The binder covers a broad surface of a hemin receptor from Alphaproteobacteria: an acidic N-terminal stretch, strands flanked by tyrosine-bearing loops, and helices that expose hydrophobic side chains. It is a 70-residue minibinder with four helices.

Target sequence: MDDDFELPPGIGPHNDRELELMLAGTKPMAMFSDAVHVSDYFPETDFAPHVKSGRIIRVEEIIRKAPYPMRYLFYALPGEEWRIEEALVMCRNLCAGTVADHDVDSARMGALLGYSEEDIAAFINHQQYMKSKIS

Starting binder sequence: SIAETFIEKLSEAKKKKDIKEEEKIVLKYAKYIKKNKDKSEELLETLKQVAKNSPVQGGFSPFASILSDL

In silico complex, binder last:
Amino acid sequence: MDDDFELPPGIGPHNDRELELMLAGTKPMAMFSDAVHVSDYFPETDFAPHVKSGRIIRVEEIIRKAPYPMRYLFYALPGEEWRIEEALVMCRNLCAGTVADHDVDSARMGALLGYSEEDIAAFINHQQYMKSKIS
Amino acid sequence: SIAETFIEKLSEAKKKKDIKEEEKIVLKYAKYIKKNKDKSEELLETLKQVAKNSPVQGGFSPFASILSDL
Repeated sequence: MDDDFELPPGIGPHNDRELELMLAGTKPMAMFSDAVHVSDYFPETDFAPHVKSGRIIRVEEIIRKAPYPMRYLFYALPGEEWRIEEALVMCRNLCAGTVADHDVDSARMGALLGYSEEDIAAFINHQQYMKSKIS
Repeated sequence: SIAETFIEKLSEAKKKKDIKEEEKIVLKYAKYIKKNKDKSEELLETLKQVAKNSPVQGGFSPFASILSDL
């Protein structure tokens, strides 16, 4: 509307492709998160038959930090559940305000979600650009 | 409330899978928070916490890094 903002290359390469990439075996985990009361749009219907068959593992955690409880929904391939544990630690630290280095956590989360090093670097560089637009 | 408006607008953009719109919303509210930090610390902290916990792209969240310096 009041923006001709262009996303740089490498931002959002898994957007709307999470299940596809997981079934192909190239994405080990997906995460969806939002405030609980607005989270009914998560693509749970698409994932459900694969969860039922055991092809994809589903874990959900509600973090009830005031003022809005946050819902974190994870899907992982069998054998990749350890990624959910690491991601939850980062999500809990984020909610508690105890993150030591946000760029380190962003890079690690990208790796857990199966993003390439190139895409992770592009995302972190883009965050620095976005920060510069606020100052 | 401003926090509820932000949550609703961001959720609508996520539902549409519109990453560009998600980032525009985050930038708009981050600028608002920066300009209004001294008016309501409780409200500002509420907006910061919500924005930091609303990741983009199914796990990457620009909000946490963007808002950490506010």

All structures here are modeled, and the effects on binding are computed estimates that no experiment has tested. Each mutant carries substitutions in the binder and is compared with the running best, initially the starting design.

## Mutant 1

Binder Ser11, in helix 1, hydrogen-bonds to the backbone of target Val38. Binder Gln57, in a loop, touches target Ile11 and Gly12 and makes a backbone hydrogen bond to Tyr115. What do S11E and Q57L do?

Prediction: The mutant scores far below the start and is dropped. It cannot be placed reliably on the target, so no contacts explain the loss.

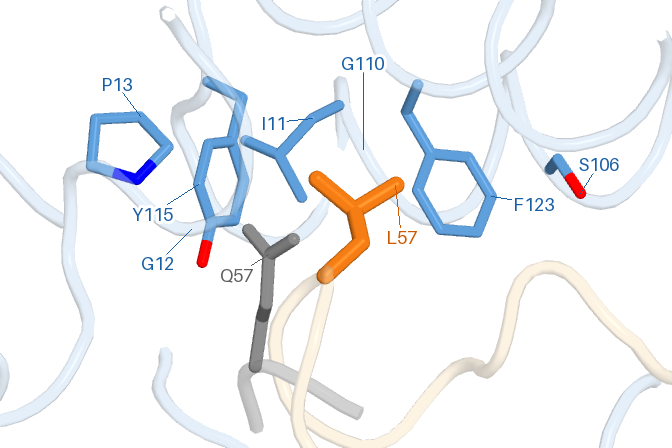
Q57L near target Ile11, Gly12 and Tyr115, with the old side chain gray, the new one orange and target residues blue. Each close-up shows one of several predicted models, with close polar atoms joined by dashes; the text follows the consensus of the predictions, so the two can differ.

## Mutant 2

In helix 2, binder Lys20 forms a salt bridge with target Glu6, hydrogen-bonds to the Phe5 backbone and touches Leu7. Binder Leu27 rests on target Met130, Lys133 and Ile134. How do K20R and L27I fare?

Prediction: Predicted affinity is lower, and the start stays. Ile27 keeps the same partners, but Arg20 retains only target Leu7, so the lost polar bonds are the likelier cause.

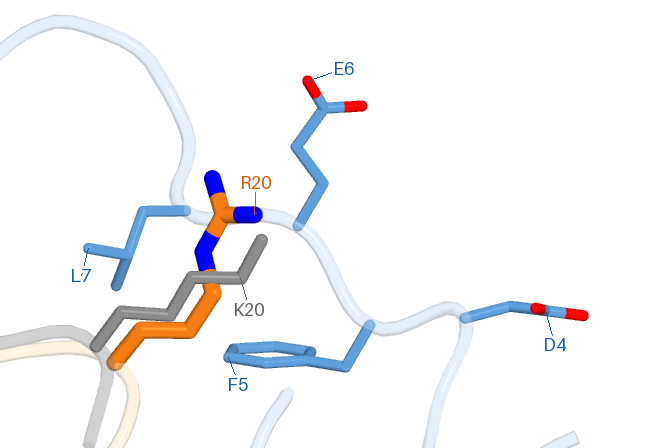
K20R beside target Phe5, Glu6 and Leu7.

## Mutant 3

Binder Ala30 touches target Ile134, and the binder's loop residue Phe60 lies against target Phe123. What follows from A30I and F60P?

Prediction: This mutant is predicted to bind more tightly and becomes the running best. Ile30 offers target Ile134 a larger hydrophobic side chain, while Pro60 meets target Met109 and may stiffen the loop. Either could help. Binder Lys14 also gains a salt bridge to target Asp34, though helix 1 loses hydrogen bonds to target His37 and Val38.

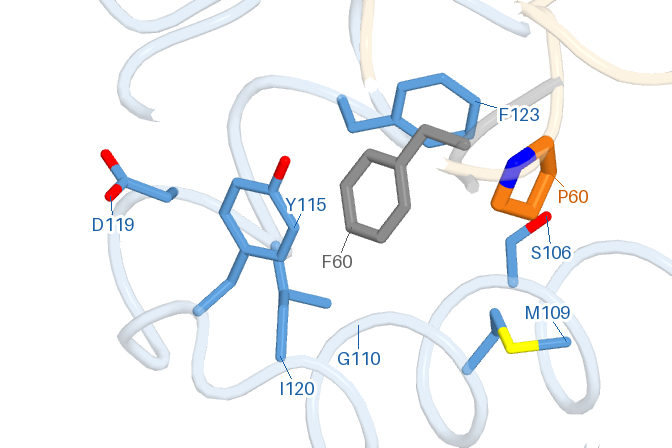
F60P with target Met109 and Phe123.

## Mutant 4

Binder Lys14 now pairs with target Asp34 and touches Tyr41, while binder Pro62 nestles against target Phe123, His126, Gln127 and Met130. What happens with K14I and P62R?

Prediction: Predicted affinity is much lower, and neither is kept. Ile14 loses the salt bridge. Arg62 touches target Phe123 and makes a backbone hydrogen bond to Gln127, but leaves His126 and Met130. Losing proline's compact fit plausibly contributes.

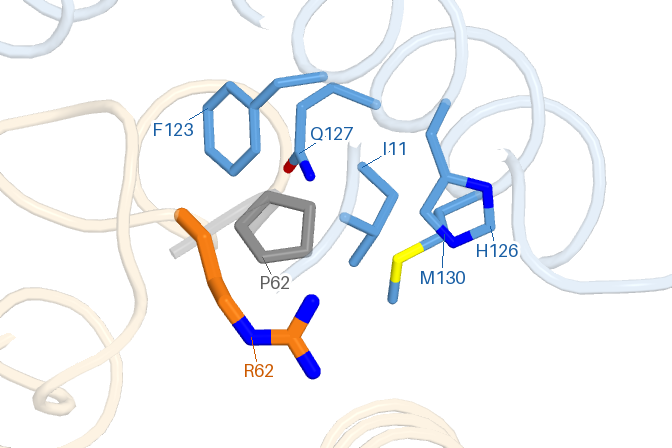
P62R among target Phe123, His126, Gln127 and Met130.

## Mutant 5

Binder Gln49, in helix 3, hydrogen-bonds to the target backbone at Lys65 and Tyr68. What if Q49T comes with K14L, replacing the lysine paired with target Asp34?

Prediction: The mutant scores about level with the running best, which stays. Leu14 touches only target Tyr41, and Thr49 bonds to the backbone of target Ala66 while touching Pro67 and Met70. The salt bridge seems dispensable here, which casts suspicion on P62R in mutant 4.

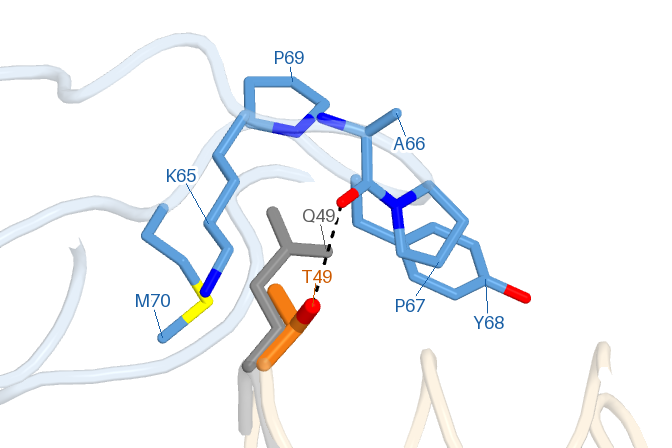
Q49T beside target Lys65, Ala66, Pro67 and Tyr68.

## Mutant 6

In helix 1, binder Ile7 sits against target Val38 and Tyr68, and binder Lys14 against target Asp34 and Tyr41. What do I7F and K14R bring?

Prediction: Predicted affinity is higher, and both are carried forward. Phe7 keeps the old partners and adds target Ala35 and His37, while Arg14 reproduces lysine's contacts. The ring's wider coverage is a likely reason, though the two substitutions are not separated.

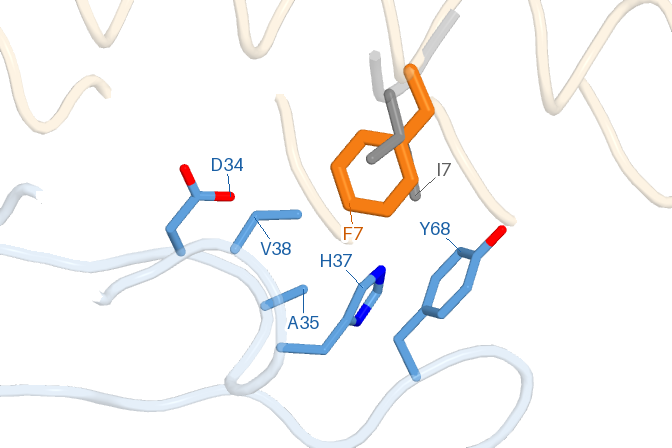
I7F with target Ala35, His37, Val38 and Tyr68.

## Mutant 7

Binder Lys15, Lys24 and Ile30 touch target Tyr41, Phe5 and Ile134, respectively. Where do K15R, K24E and I30L leave the design?

Prediction: Predicted affinity is essentially unchanged, and none is kept. All three hold their partners. Arg15 adds a salt bridge to target Asp40, while Glu24 puts negative charge near target Asp4, so attraction and repulsion may cancel.

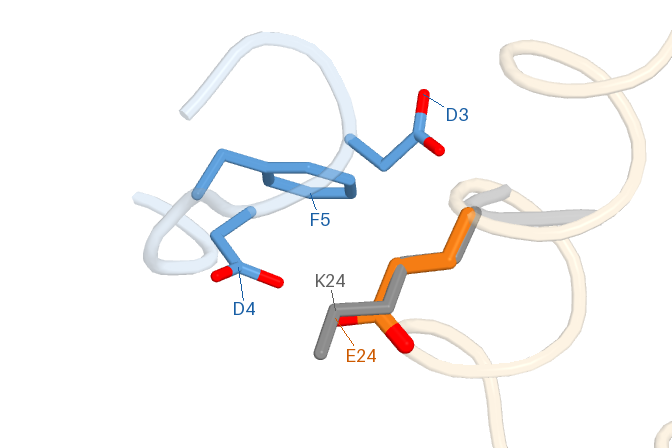
K24E near target Asp3, Asp4 and Phe5.

## Mutant 8

Binder Val50, in helix 3, contacts target Met70, and binder Ala64, in helix 4, grazes target Leu94 and His102. What comes of V50R and A64T?

Prediction: The mutant is predicted to bind about as tightly, so the running best stands. Arg50 forms a salt bridge with target Asp34, and Thr64 leans on target Leu94. These gains may be offset by the loss of valine's packing and of binder Lys52's hydrogen bond to the target backbone.

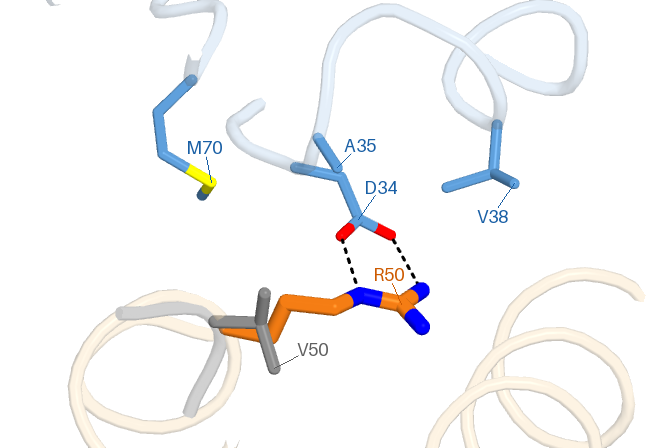
V50R with target Asp34 and Met70.

## Mutant 9

Binder Phe7 covers target Ala35, His37, Val38 and Tyr68, and binder Arg14 pairs with target Asp34. How does the design respond to F7Y and R14M?

Prediction: It scores far below the running best and is discarded. No trustworthy binding arrangement emerges, leaving it unclear whether the added hydroxyl, the lost charge or their combination is responsible.

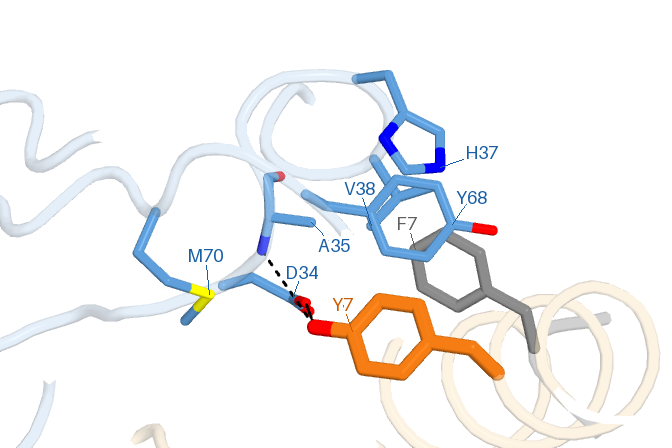
F7Y near target Asp34, Ala35, Val38 and Tyr68.

## Mutant 10

V50A shrinks the binder valine that touches target Met70, and A64Y enlarges the alanine that brushes target Leu94 and His102. What is the net effect?

Prediction: Binding is predicted to be much weaker, and both are dropped. Ala50 has no lasting target contact, while Tyr64 presses on target Leu94 and His102. Helix 2 also loses contacts with the target's N-terminal stretch. Lost packing at position 50 or crowding at 64 could be responsible.

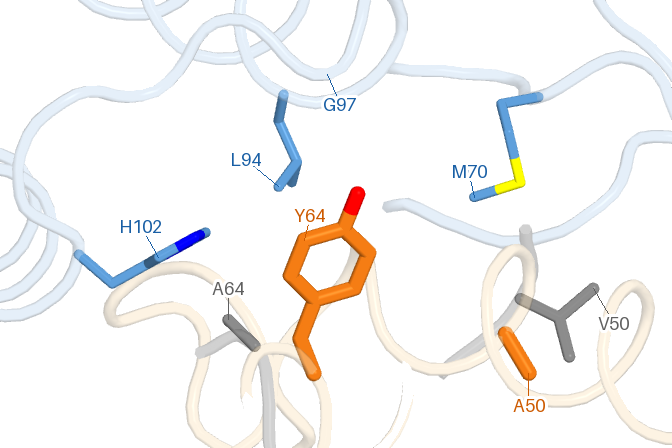
A64Y and V50A with target Met70, Leu94 and His102.

## Mutant 11

Binder Arg14 pairs with target Asp34, binder Gln49 bonds to the backbone of target Lys65 and Tyr68, and binder Ala64 skims target Leu94 and His102. What about R14K, Q49S and A64G?

Prediction: The mutant scores below the running best and is set aside. Lys14 preserves the salt bridge, but Ser49 only touches target Pro67, and Gly64 scarcely reaches target His102. The missing hydrogen bonds may matter, as may glycine's tendency to loosen a helix.

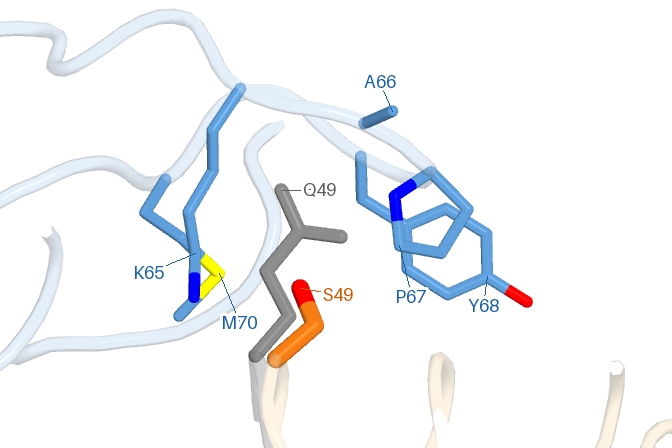
Q49S beside target Lys65, Pro67 and Tyr68.

## Mutant 12

Binder Gln49 holds the target loop around Tyr68, and binder Pro62 fits against the target helix from Phe123 to Met130. What do Q49Y and P62H do?

Prediction: Predicted affinity is far lower, so neither stays. Tyr49 hydrogen-bonds to target Asp34 instead of the loop backbone, and His62 loses target His126 and Met130. The binder shifts, and its Arg14 loses packing. As in mutant 4, replacing Pro62 may disturb how the binder sits.

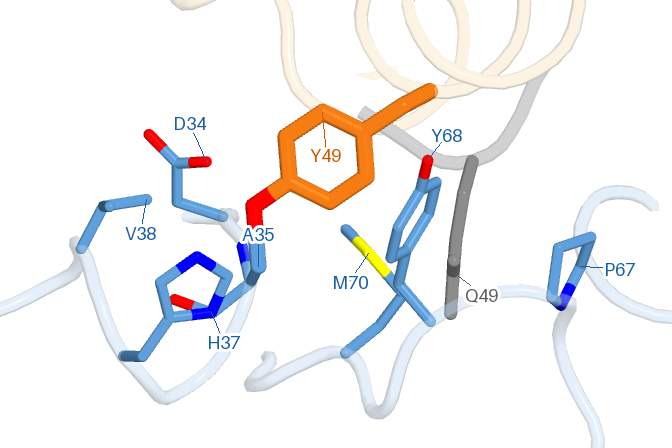
Q49Y with target Asp34, Ala35, Tyr68 and Met70.

## Mutant 13

Binder Phe7 lies against target Ala35, His37, Val38 and Tyr68, binder Glu45 touches target Pro67, and the backbone of binder Gln57 bonds to target Tyr115. How do F7Y, E45A and Q57K fare?

Prediction: The mutant scores about the same and is not adopted. Tyr7 hydrogen-bonds to target Asp34 and the Ala35 backbone but leaves His37. Ala45 and Lys57 retain the old contacts, with Lys57 adding target Phe123. Tyrosine can evidently fit, suggesting that mutant 9 suffers from R14M or from the pairing.

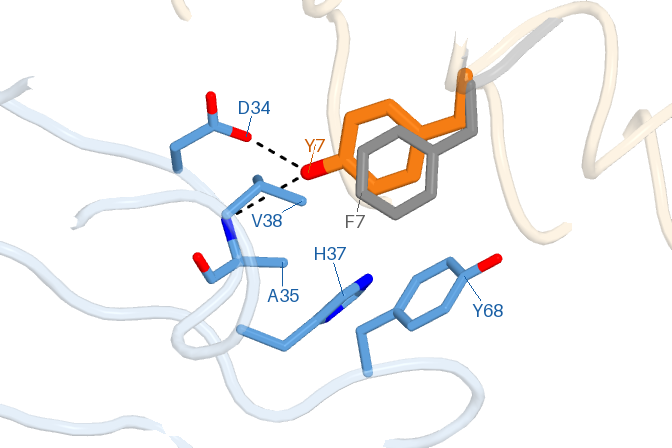
F7Y beside target Asp34, Ala35 and His37.

## Mutant 14

Binder Lys31, in helix 2, forms a salt bridge with target Asp3. Binder Ser61 lightly meets target Phe123 and Gln127, as binder Ala64 does target Leu94 and His102. What follows from K31H, S61P and A64P?

Prediction: The mutant is predicted to bind far more weakly and is dropped. His31 loses hold of the target. Pro61 reaches target Met109 and Pro64 meets target Leu94 and His102, but the binder moves. The prolines may distort the entry to helix 4, compounding the lost salt bridge.

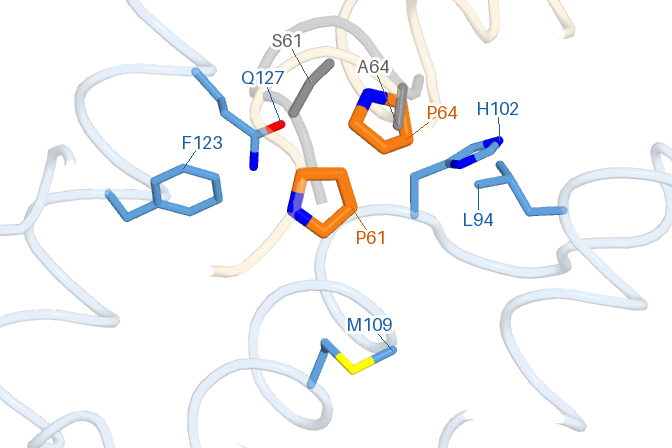
S61P and A64P with target Leu94, His102, Met109 and Phe123.

## Mutant 15

In the loop after helix 3, binder Asn53 touches target Met31, and binder Gly59 hardly reaches target Met31 and Leu113. What do N53E and G59F change?

Prediction: Predicted affinity holds about steady, and the running best stays. Glu53 hydrogen-bonds to target Ser33 and Tyr72, and Phe59 contacts target Met109, Leu113, Tyr115 and Phe123. Losses elsewhere, including binder Arg14's contact with target Tyr41, may cancel these gains.

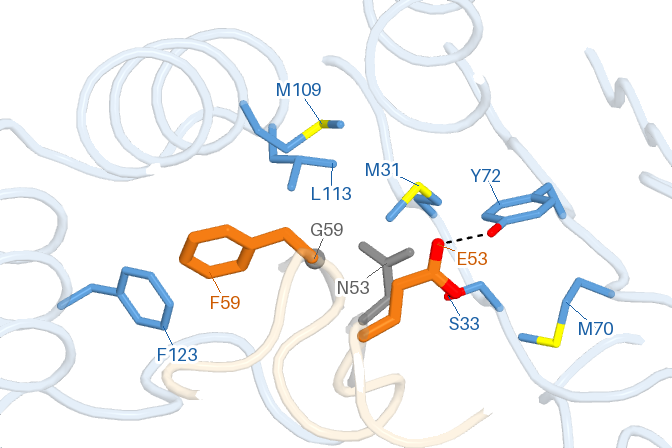
N53E and G59F with target Ser33, Tyr72, Met109 and Leu113.

## Mutant 16

Binder Ser11 grazes target Val38, binder Thr46 rests on target Tyr68, and binder Gln57 makes its backbone bond to target Tyr115. What happens with S11M, T46K and Q57W?

Prediction: The mutant scores far below the running best, and none is kept. Met11 touches target Val38, but Lys46 finds no stable partner. Trp57 trades the backbone bond for contacts with target Met90, Leu94, Asp105 and Met109, perhaps pulling the binder loop out of place.

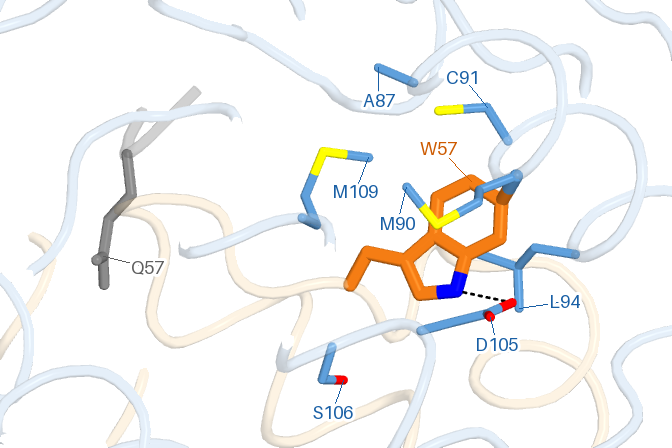
Q57W near target Met90, Leu94, Asp105 and Met109, with the old binder laid onto the new pose.

## Mutant 17

In helix 4, binder Phe63 lies on target Met130 and Ile134, while binder Ala64 just reaches target Leu94 and His102. What comes of F63V and A64N?

Prediction: Predicted affinity is much lower, and both are discarded. Asn64 meets target Leu94 and His102, but Val63 has no consistent contact, and binder Pro62 loses target Met130. Valine is probably too short to cover this hydrophobic patch, though Asn64 may share the blame.

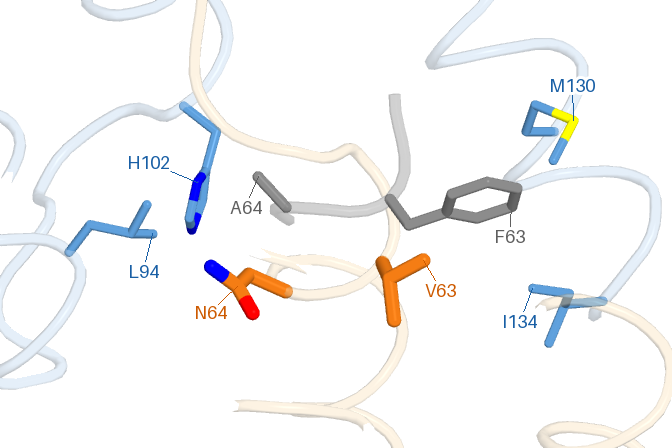
A64N and F63V with target Leu94, His102, Met130 and Ile134.

## Mutant 18

Binder Ser11 brushes target Val38, binder Asn53 touches target Met31, and binder Gly59 skims target Met31 and Leu113. How do S11T, N53E and G59M fare?

Prediction: The mutant scores above the running best and replaces it. Thr11 rests on target Val38, and Glu53 hydrogen-bonds to target Tyr72. Met59 settles among target Ser106, Met109, Gly110, Leu113, Tyr115 and Phe123. Flexible methionine may fit this pocket better than the phenylalanine of mutant 15, but S11T also distinguishes the two mutants.

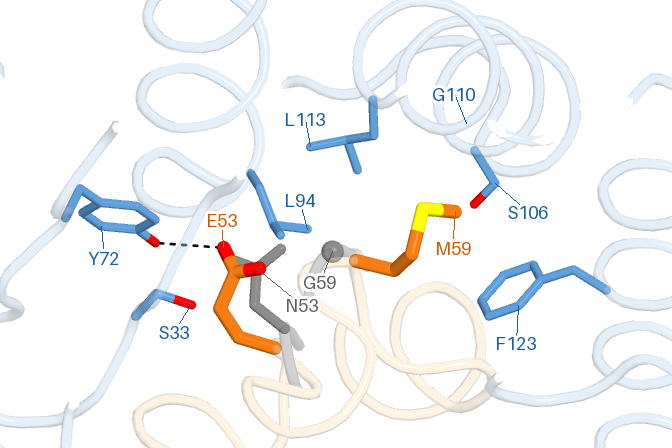
G59M and N53E with target Tyr72, Ser106, Leu113 and Phe123.

## What this target wants

Mutant 18 is the overall best. It carries I7F, S11T, K14R, A30I, N53E, G59M and F60P, has a confidently modeled interface, and is predicted to bind far more tightly than the start.

Final binder sequence: SIAETFFEKLTEARKKKDIKEEEKIVLKYIKYIKKNKDKSEELLETLKQVAKESPVQGMPSPFASILSDL

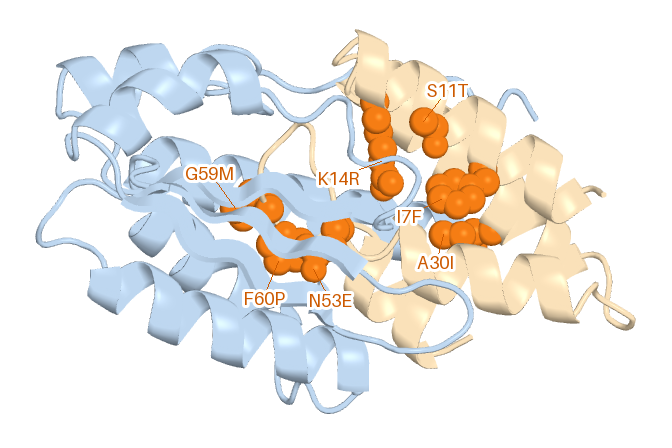
The final complex, with the target pale blue, the binder pale orange and side chains that differ from the start as orange spheres.

The predictions favor hydrophobic side chains fitted to several patches, although no substitution is tested alone. An aromatic ring at binder position 7 covers target Val38 and Tyr68, with binder Thr11 alongside. Binder Met59 and Pro60 suit the pocket around target Met109. Binder Pro62, Phe63, Leu27 and Ile30 cover the target helix from Phe123 to Ile134.

Around these patches, the predictions favor complementary polar groups: binder Lys20 and nearby lysines facing the acidic N-terminal stretch, binder Arg14 near target Asp34, binder Gln49 reaching the target's loop backbone, and binder Glu53 bonding to target Tyr72.

They disfavor mutants that replace binder Pro62, shrink Phe63 or Val50, put leucine or tryptophan at position 57, or add prolines at 61 and 64. No replacement for binder Ala64 comes with a gain. Added contacts alone do not ensure higher predicted affinity, so the favored side chain is one that fills its patch while leaving the rest of the binder seated.